The target is a PepSY domain-containing protein from Gammaproteobacteria, and the sequence used here may be a single domain of it. The binding site spans a short helix, the loop that follows it and parts of the neighbouring strands. The binder is a nanobody (VHH) of 118 residues. Every structure and outcome here is predicted, and none rests on a binding measurement.

Target sequence: RRLMLSGQIRPLSELILLHPERLNGHLLDVELEEEDGRLVYEIEVLGKDGVVREFYLDASSGAVIKEEIED

Starting nanobody: QVKLEESGGGLVQAGGSLRLSCAASGRTDSILIVGWFRQTPGKERELVAAILIDTGKSHYADSVKGRFTISRDNAKSTVYLQMNSLKPEDTAVYYCAAKGLENLNWYWGPGTQVTVSS

Residues are numbered sequentially along each chain, without an antibody numbering scheme. At the start, the binder's CDR1 and CDR2 loops lie against the target helix around Ser13 to Leu17, while CDR3 reaches the stretch from Pro20 to Leu27. Each round makes substitutions in the current lead, the best nanobody so far, and is judged against it.

Round 1. Does the variant with tyrosine in place of Leu32 and valine in place of Ile33 bind the target less well than the starting design?

Result: Yes, it is predicted to bind far less well. In the starting CDR1, Leu32 rests against target Ser13 and Ile16, and Ile33 against Ile16 and Leu17. The variant cannot be placed reliably on the target. A bulkier ring beside a shorter side chain may spoil the fit to the helix, but their effects cannot be separated.

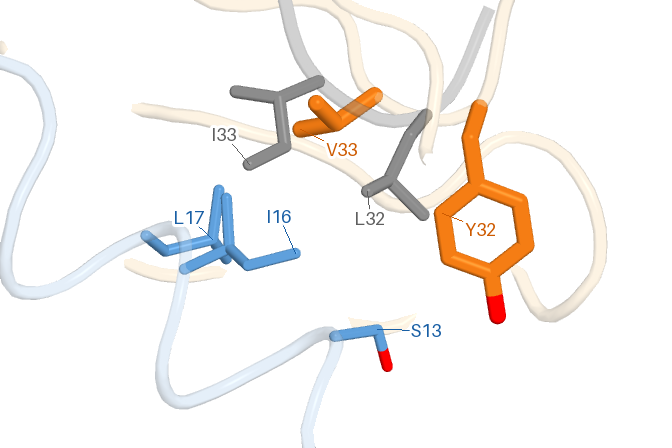
Tyrosine in place of Leu32 and valine in place of Ile33 near target Ser13, Ile16 and Leu17, with old side chains gray, new ones orange and target residues blue. These views use one predicted model apiece and draw its polar contacts as dashes; a bond that most other predictions lack is treated as absent in the text.

Round 2. Would tyrosine in place of His59 and glutamine in place of Leu104 strengthen the binder's grip?

Result: No, the predicted grip is much weaker, and the binding position becomes uncertain. His59 in CDR2 originally touches target Leu17. Leu104 in CDR3 nestles among target Ile16, Leu23 and Leu27, with a backbone hydrogen bond to Gly25. A polar amide probably suits that hydrophobic cluster poorly, although the tyrosine may contribute.

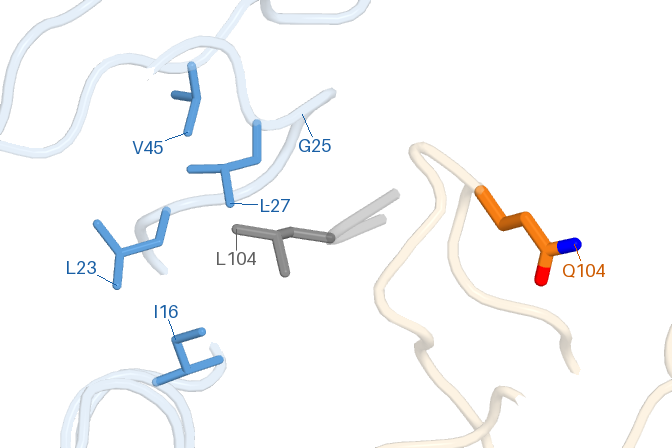
Glutamine in place of Leu104, overlaid on the earlier pose, with target Ile16, Leu23, Gly25, Leu27 and Val45.

Round 3. What do lysine in place of Leu52 and leucine in place of Ser58 do to binding?

Result: They weaken predicted binding. In CDR2, Leu52 covers target Ser13, Glu14 and Leu17, whereas lysine offers only a hydrogen bond to Ser13. Ser58 grazes Leu17, and its replacement finds no stable partner. The nanobody shifts, so that its Ile33 leaves target Ile16 and its Phe37 takes over from Leu47 against target Pro20. Lost nonpolar packing on the helix is a plausible cause.

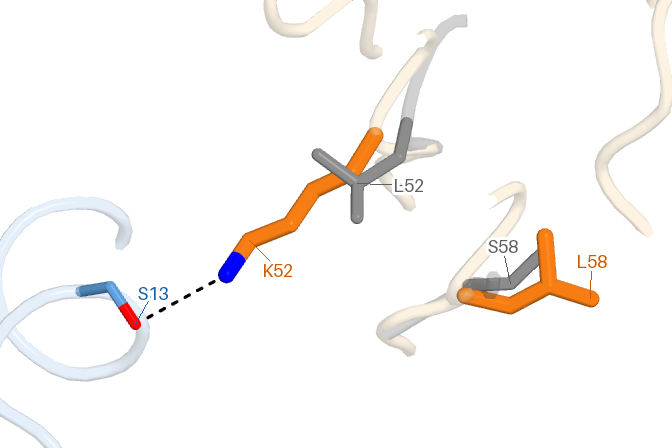
Lysine in place of Leu52 and leucine in place of Ser58 with target Ser13, the earlier binder overlaid on the new pose.

Round 4. Does the variant with phenylalanine in place of Lys57 and isoleucine in place of Lys99 bind less well than the current lead?

Result: Yes, far less well in the prediction, which yields no dependable complex. Lys57 in CDR2 forms a salt bridge with target Glu14, and Lys99 in CDR3 donates a hydrogen bond to target Asn24. Neither hydrophobic replacement can do such work, which may explain the drop. The starting design remains the current lead.

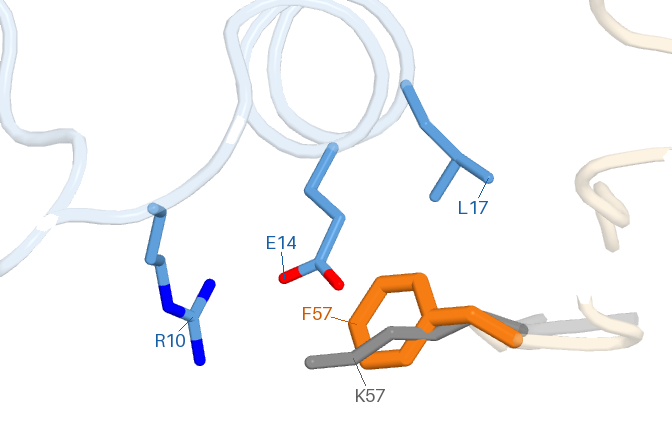
Phenylalanine in place of Lys57, with target Arg10, Glu14 and Leu17.

Round 5. Would leucine in place of Ile33 and glutamine in place of Glu102 tighten the hold on the target?

Result: Yes, predicted binding strengthens, and both substitutions are carried forward. Leu33 keeps the contact with target Leu17 but gives up Ile16. Gln102 in CDR3 makes the same backbone hydrogen bond to target Leu27 as glutamate, without the negative charge. These contacts do not explain the gain.

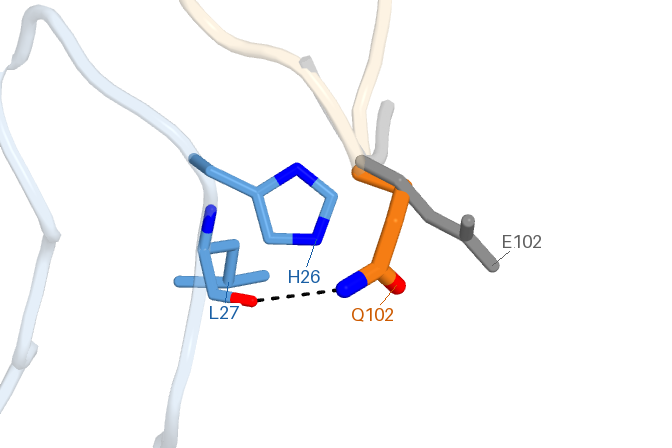
Glutamine in place of Glu102, with target His26 and Leu27.

Round 6. What do arginine in place of Lys57 and arginine in place of Lys99 do to binding?

Result: They strengthen computed binding, and this variant becomes the current lead. Arg57 retains the salt bridge to target Glu14, though it sits near the target's positive Arg10. Arg99 keeps the hydrogen bond to target Asn24 and bonds to the backbone at His19 and Arg22, where the lysine reached Pro20 and Leu23. Its broad guanidinium group may suit this loop's carbonyls, but the round does not isolate it. Binder Leu33, Phe37 and His59 also gain contacts with target Ile16, Pro20 and Leu18, respectively.

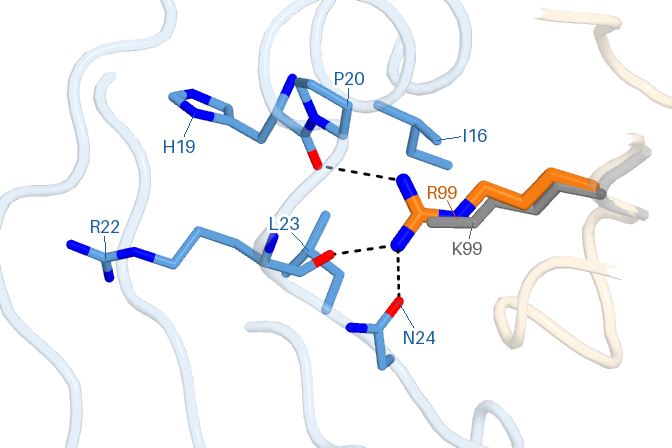
Arginine in place of Lys99, with target His19, Pro20, Arg22, Leu23 and Asn24.

Round 7. Does the variant with asparagine in place of Leu32 and lysine in place of Arg99 bind less well than the current lead?

Result: Yes, modelled binding is far weaker. Leu32 presses on target Ile16, while the polar asparagine only brushes Ser13. Lys99 keeps target Asn24 but returns to the backbone of Pro20 and Leu23, and binder Phe37 and His59 lose their newly gained contacts. Either the lost hydrophobic contact or the rearranged hydrogen bonds could be responsible.

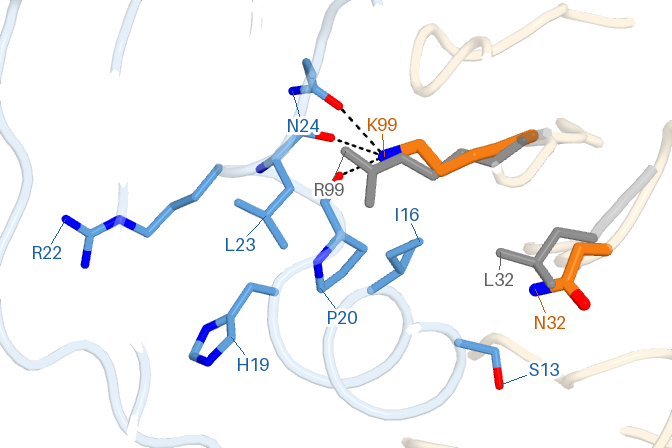
Lysine in place of Arg99 and asparagine in place of Leu32, with target Ser13, Ile16, His19, Pro20 and Arg22 to Asn24.

Round 8. Would tyrosine in place of Leu32 and methionine in place of His59 strengthen the grip?

Result: No, the predicted grip weakens greatly. Tyr32 trades target Ile16 for packing and a hydrogen bond with Ser13. Met59 keeps target Leu17 but loses Leu18. Binder Leu33 and Leu104 also come away from Ile16, suggesting that the new hydrogen bond does not repay the lost hydrophobic cover.

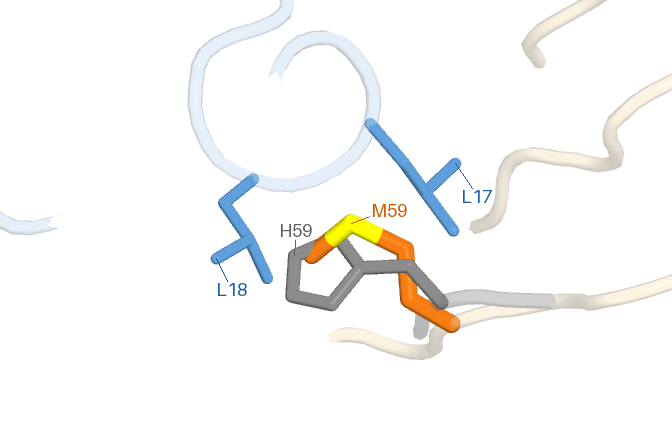
Methionine in place of His59, with target Leu17 and Leu18.

Round 9. What does histidine in place of Gln102 do to binding?

Result: Nothing notable; predicted binding holds steady, and the current lead keeps glutamine. Both residues bond to target Leu27 backbone to backbone, which probably explains why exchanging the side chain matters little.

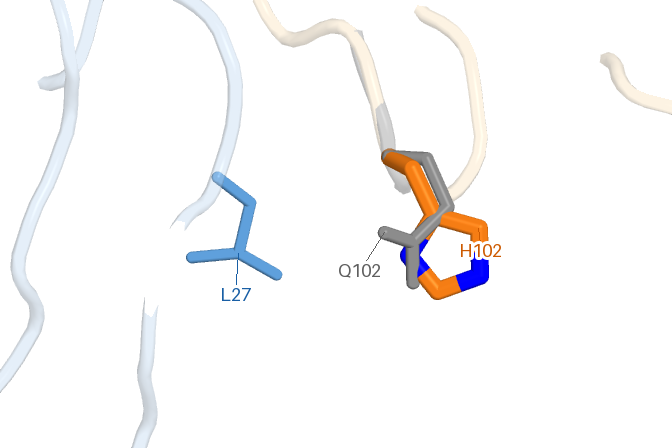
Histidine in place of Gln102, with target Leu27.

Round 10. Does the variant with methionine in place of Leu52 bind less well than the current lead?

Result: Yes, it is expected to bind far less well. Methionine still meets target Ser13 and Leu17 but no longer Glu14. Nearby, binder Leu32 gains target Ser13 while Leu33 loses Ile16. This lone substitution suggests that hydrophobicity is not enough at position 52: branched leucine seems to fit the helix better than a longer, flexible chain.

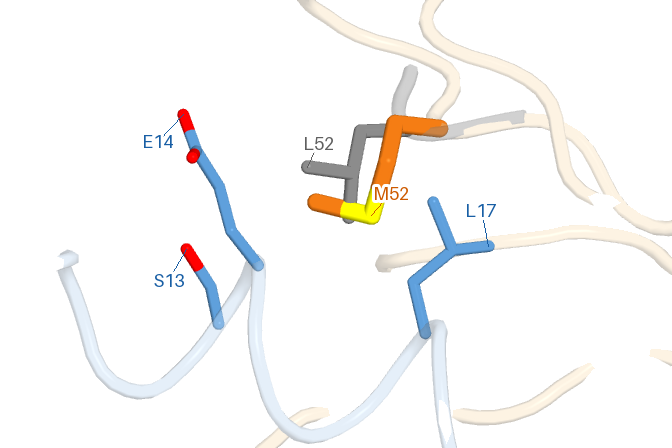
Methionine in place of Leu52, with target Ser13, Glu14 and Leu17.

Round 11. Would leucine in place of Ile51 and isoleucine in place of Ser58 improve the binder's hold?

Result: No, the computed hold is much weaker, with no trustworthy bound arrangement. Both original CDR2 residues only skim target Leu17, so direct contacts do not account for the loss. An effect on the shape of CDR2 is possible.

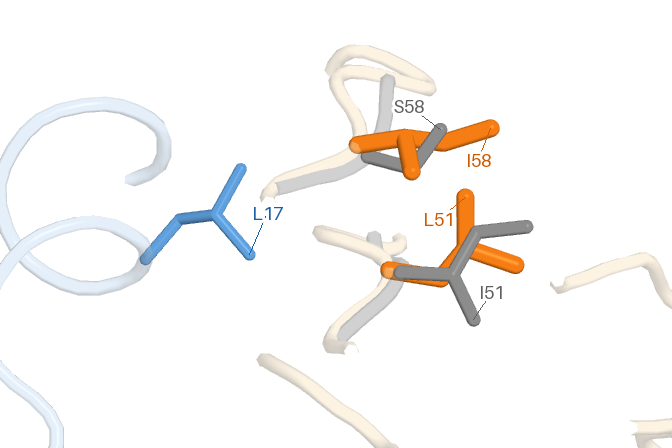
Leucine in place of Ile51 and isoleucine in place of Ser58, overlaid on the earlier pose, with target Leu17.

Round 12. What do lysine in place of Arg57 and isoleucine in place of Gln102 do to binding?

Result: Predicted binding stays about level, and neither is kept. Lysine, like arginine, pairs with target Glu14 near Arg10, and Ile102 preserves the backbone bond to target Leu27. This hints that Arg99 mattered more than Arg57 in round 6, although the two substitutions here could offset each other.

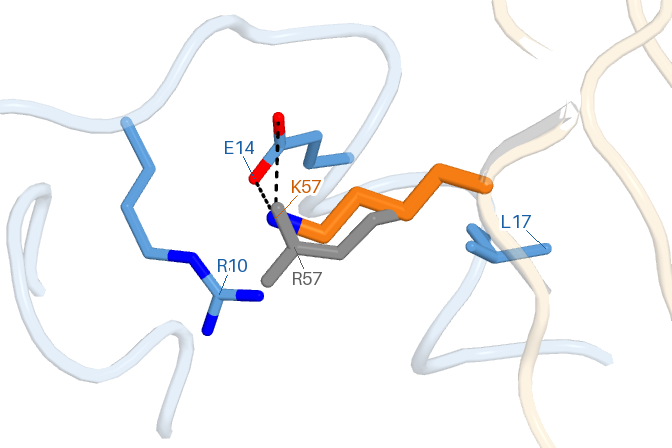
Lysine in place of Arg57, with target Arg10, Glu14 and Leu17.

Round 13. Does the variant with serine in place of Gln102 bind less well than the current lead?

Result: No, it is predicted to bind about as well, and glutamine stays. Even this small residue maintains the hydrogen bond with target Leu27, again suggesting that position 102 works mainly through its backbone.

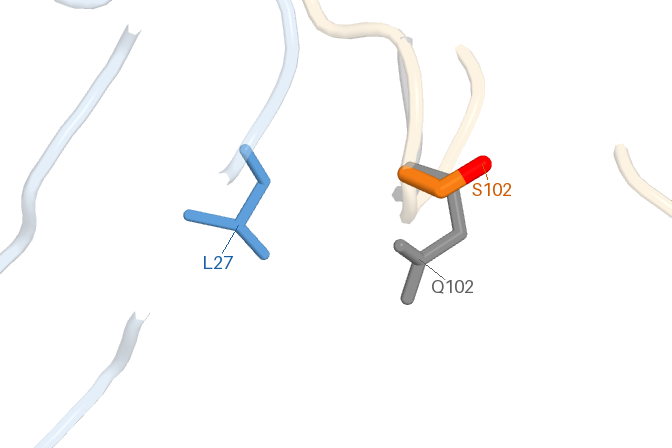
Serine in place of Gln102, with target Leu27.

Round 14. Would serine in place of Asn103 and asparagine in place of Leu104 strengthen the grip?

Result: No, the modelled grip weakens sharply, and the variant's contacts cannot be assigned with confidence. In the current lead, Asn103 lies against target His26, and Leu104 against Ile16 and Leu23. As in round 2, an amide at 104 probably matches these nonpolar neighbours badly, though shortening residue 103 may also cost something.

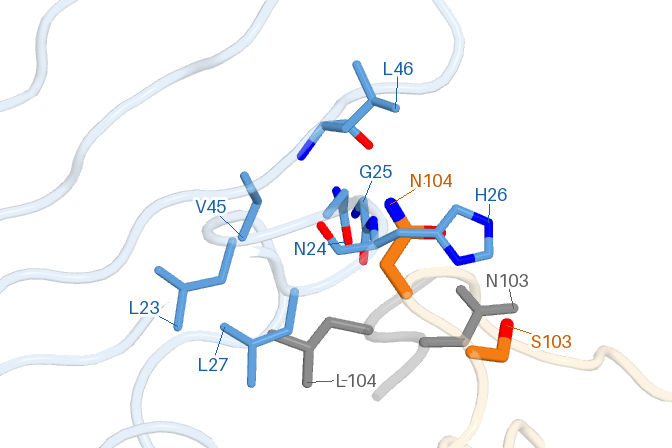
Asparagine in place of Leu104 and serine in place of Asn103, overlaid on the earlier pose, with target Leu23 to Leu27, Val45 and Leu46.

Round 15. What do glycine in place of Leu32 and isoleucine in place of Leu104 do to binding?

Result: They greatly weaken predicted binding, and no reliable placement emerges. Both leucines touch target Ile16 in the current lead. Glycine removes one side chain altogether, and isoleucine moves the other's branch nearer the backbone. Either could disturb the packing around Ile16.

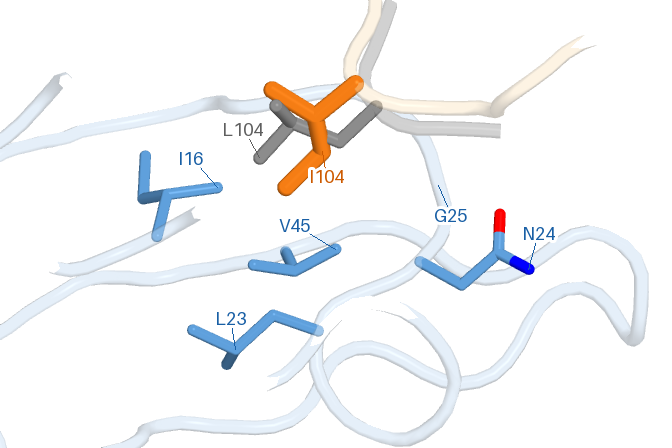
Isoleucine in place of Leu104, with target Ile16, Leu23, Asn24, Gly25 and Val45.

Round 16. Does the variant with arginine in place of Leu101 bind less well than the current lead?

Result: No, it is predicted to bind better, and the substitution is kept. Leu101 in CDR3 leans on target Leu27, whereas arginine makes only glancing contact with it. A charged side chain may be more comfortable at the edge of the interface, but the contacts leave the improvement unexplained.

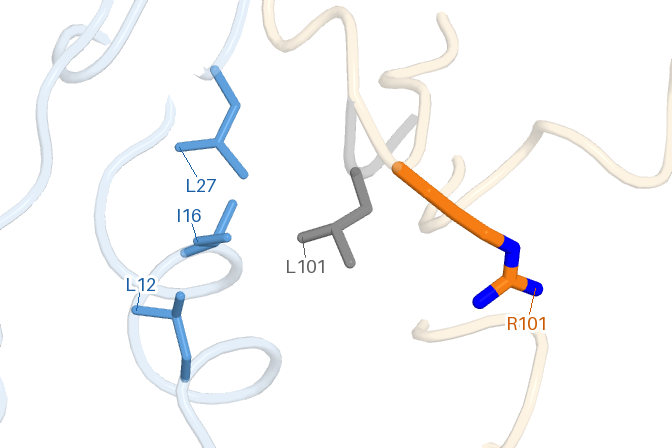
Arginine in place of Leu101, with target Leu12, Ile16 and Leu27.

The best design overall is the round 16 variant, predicted to bind far better than the start. It carries Leu33 and Gln102 from round 5, Arg57 and Arg99 from round 6, and Arg101.

Final sequence: QVKLEESGGGLVQAGGSLRLSCAASGRTDSILLVGWFRQTPGKERELVAAILIDTGRSHYADSVKGRFTISRDNAKSTVYLQMNSLKPEDTAVYYCAARGRQNLNWYWGPGTQVTVSS

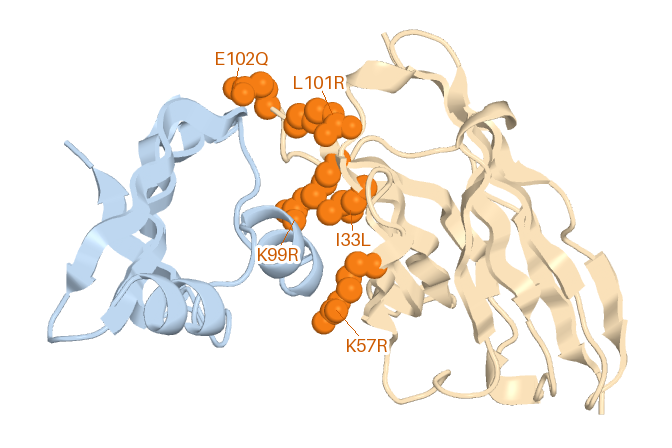
The whole final complex, with the target pale blue, the binder pale orange and side chains that differ from the start as orange spheres.

Against this target, the predictions favor closely fitted hydrophobic side chains over Ile16, Leu17 and Leu23. Binder leucines at 32, 33, 52 and 104 supply them, with the clearest evidence at 52, where even methionine fares much worse. Binder His59 extends the cover to target Leu18, while Phe37, Leu47 and Trp106 gather around target Pro20.

Around this core, the predictions favor a positive residue at binder position 57, facing target Glu14. Lysine and arginine both appear acceptable, and the final model retains that contact without a clear salt bridge. Arginine seems preferred at 99, where it bonds to target Asn24 and the loop backbone. The CDR3 backbone pairs with target Gly25 and Leu27, position 102 tolerates varied side chains, and arginine outperforms leucine at 101.

The predictions argue against replacing Leu52. Polar or reshaped side chains at 32 and 104, hydrophobic residues at 57 and 99 together, and bulky nonpolar residues at 58 also look best avoided, though those warnings all rest on paired substitutions.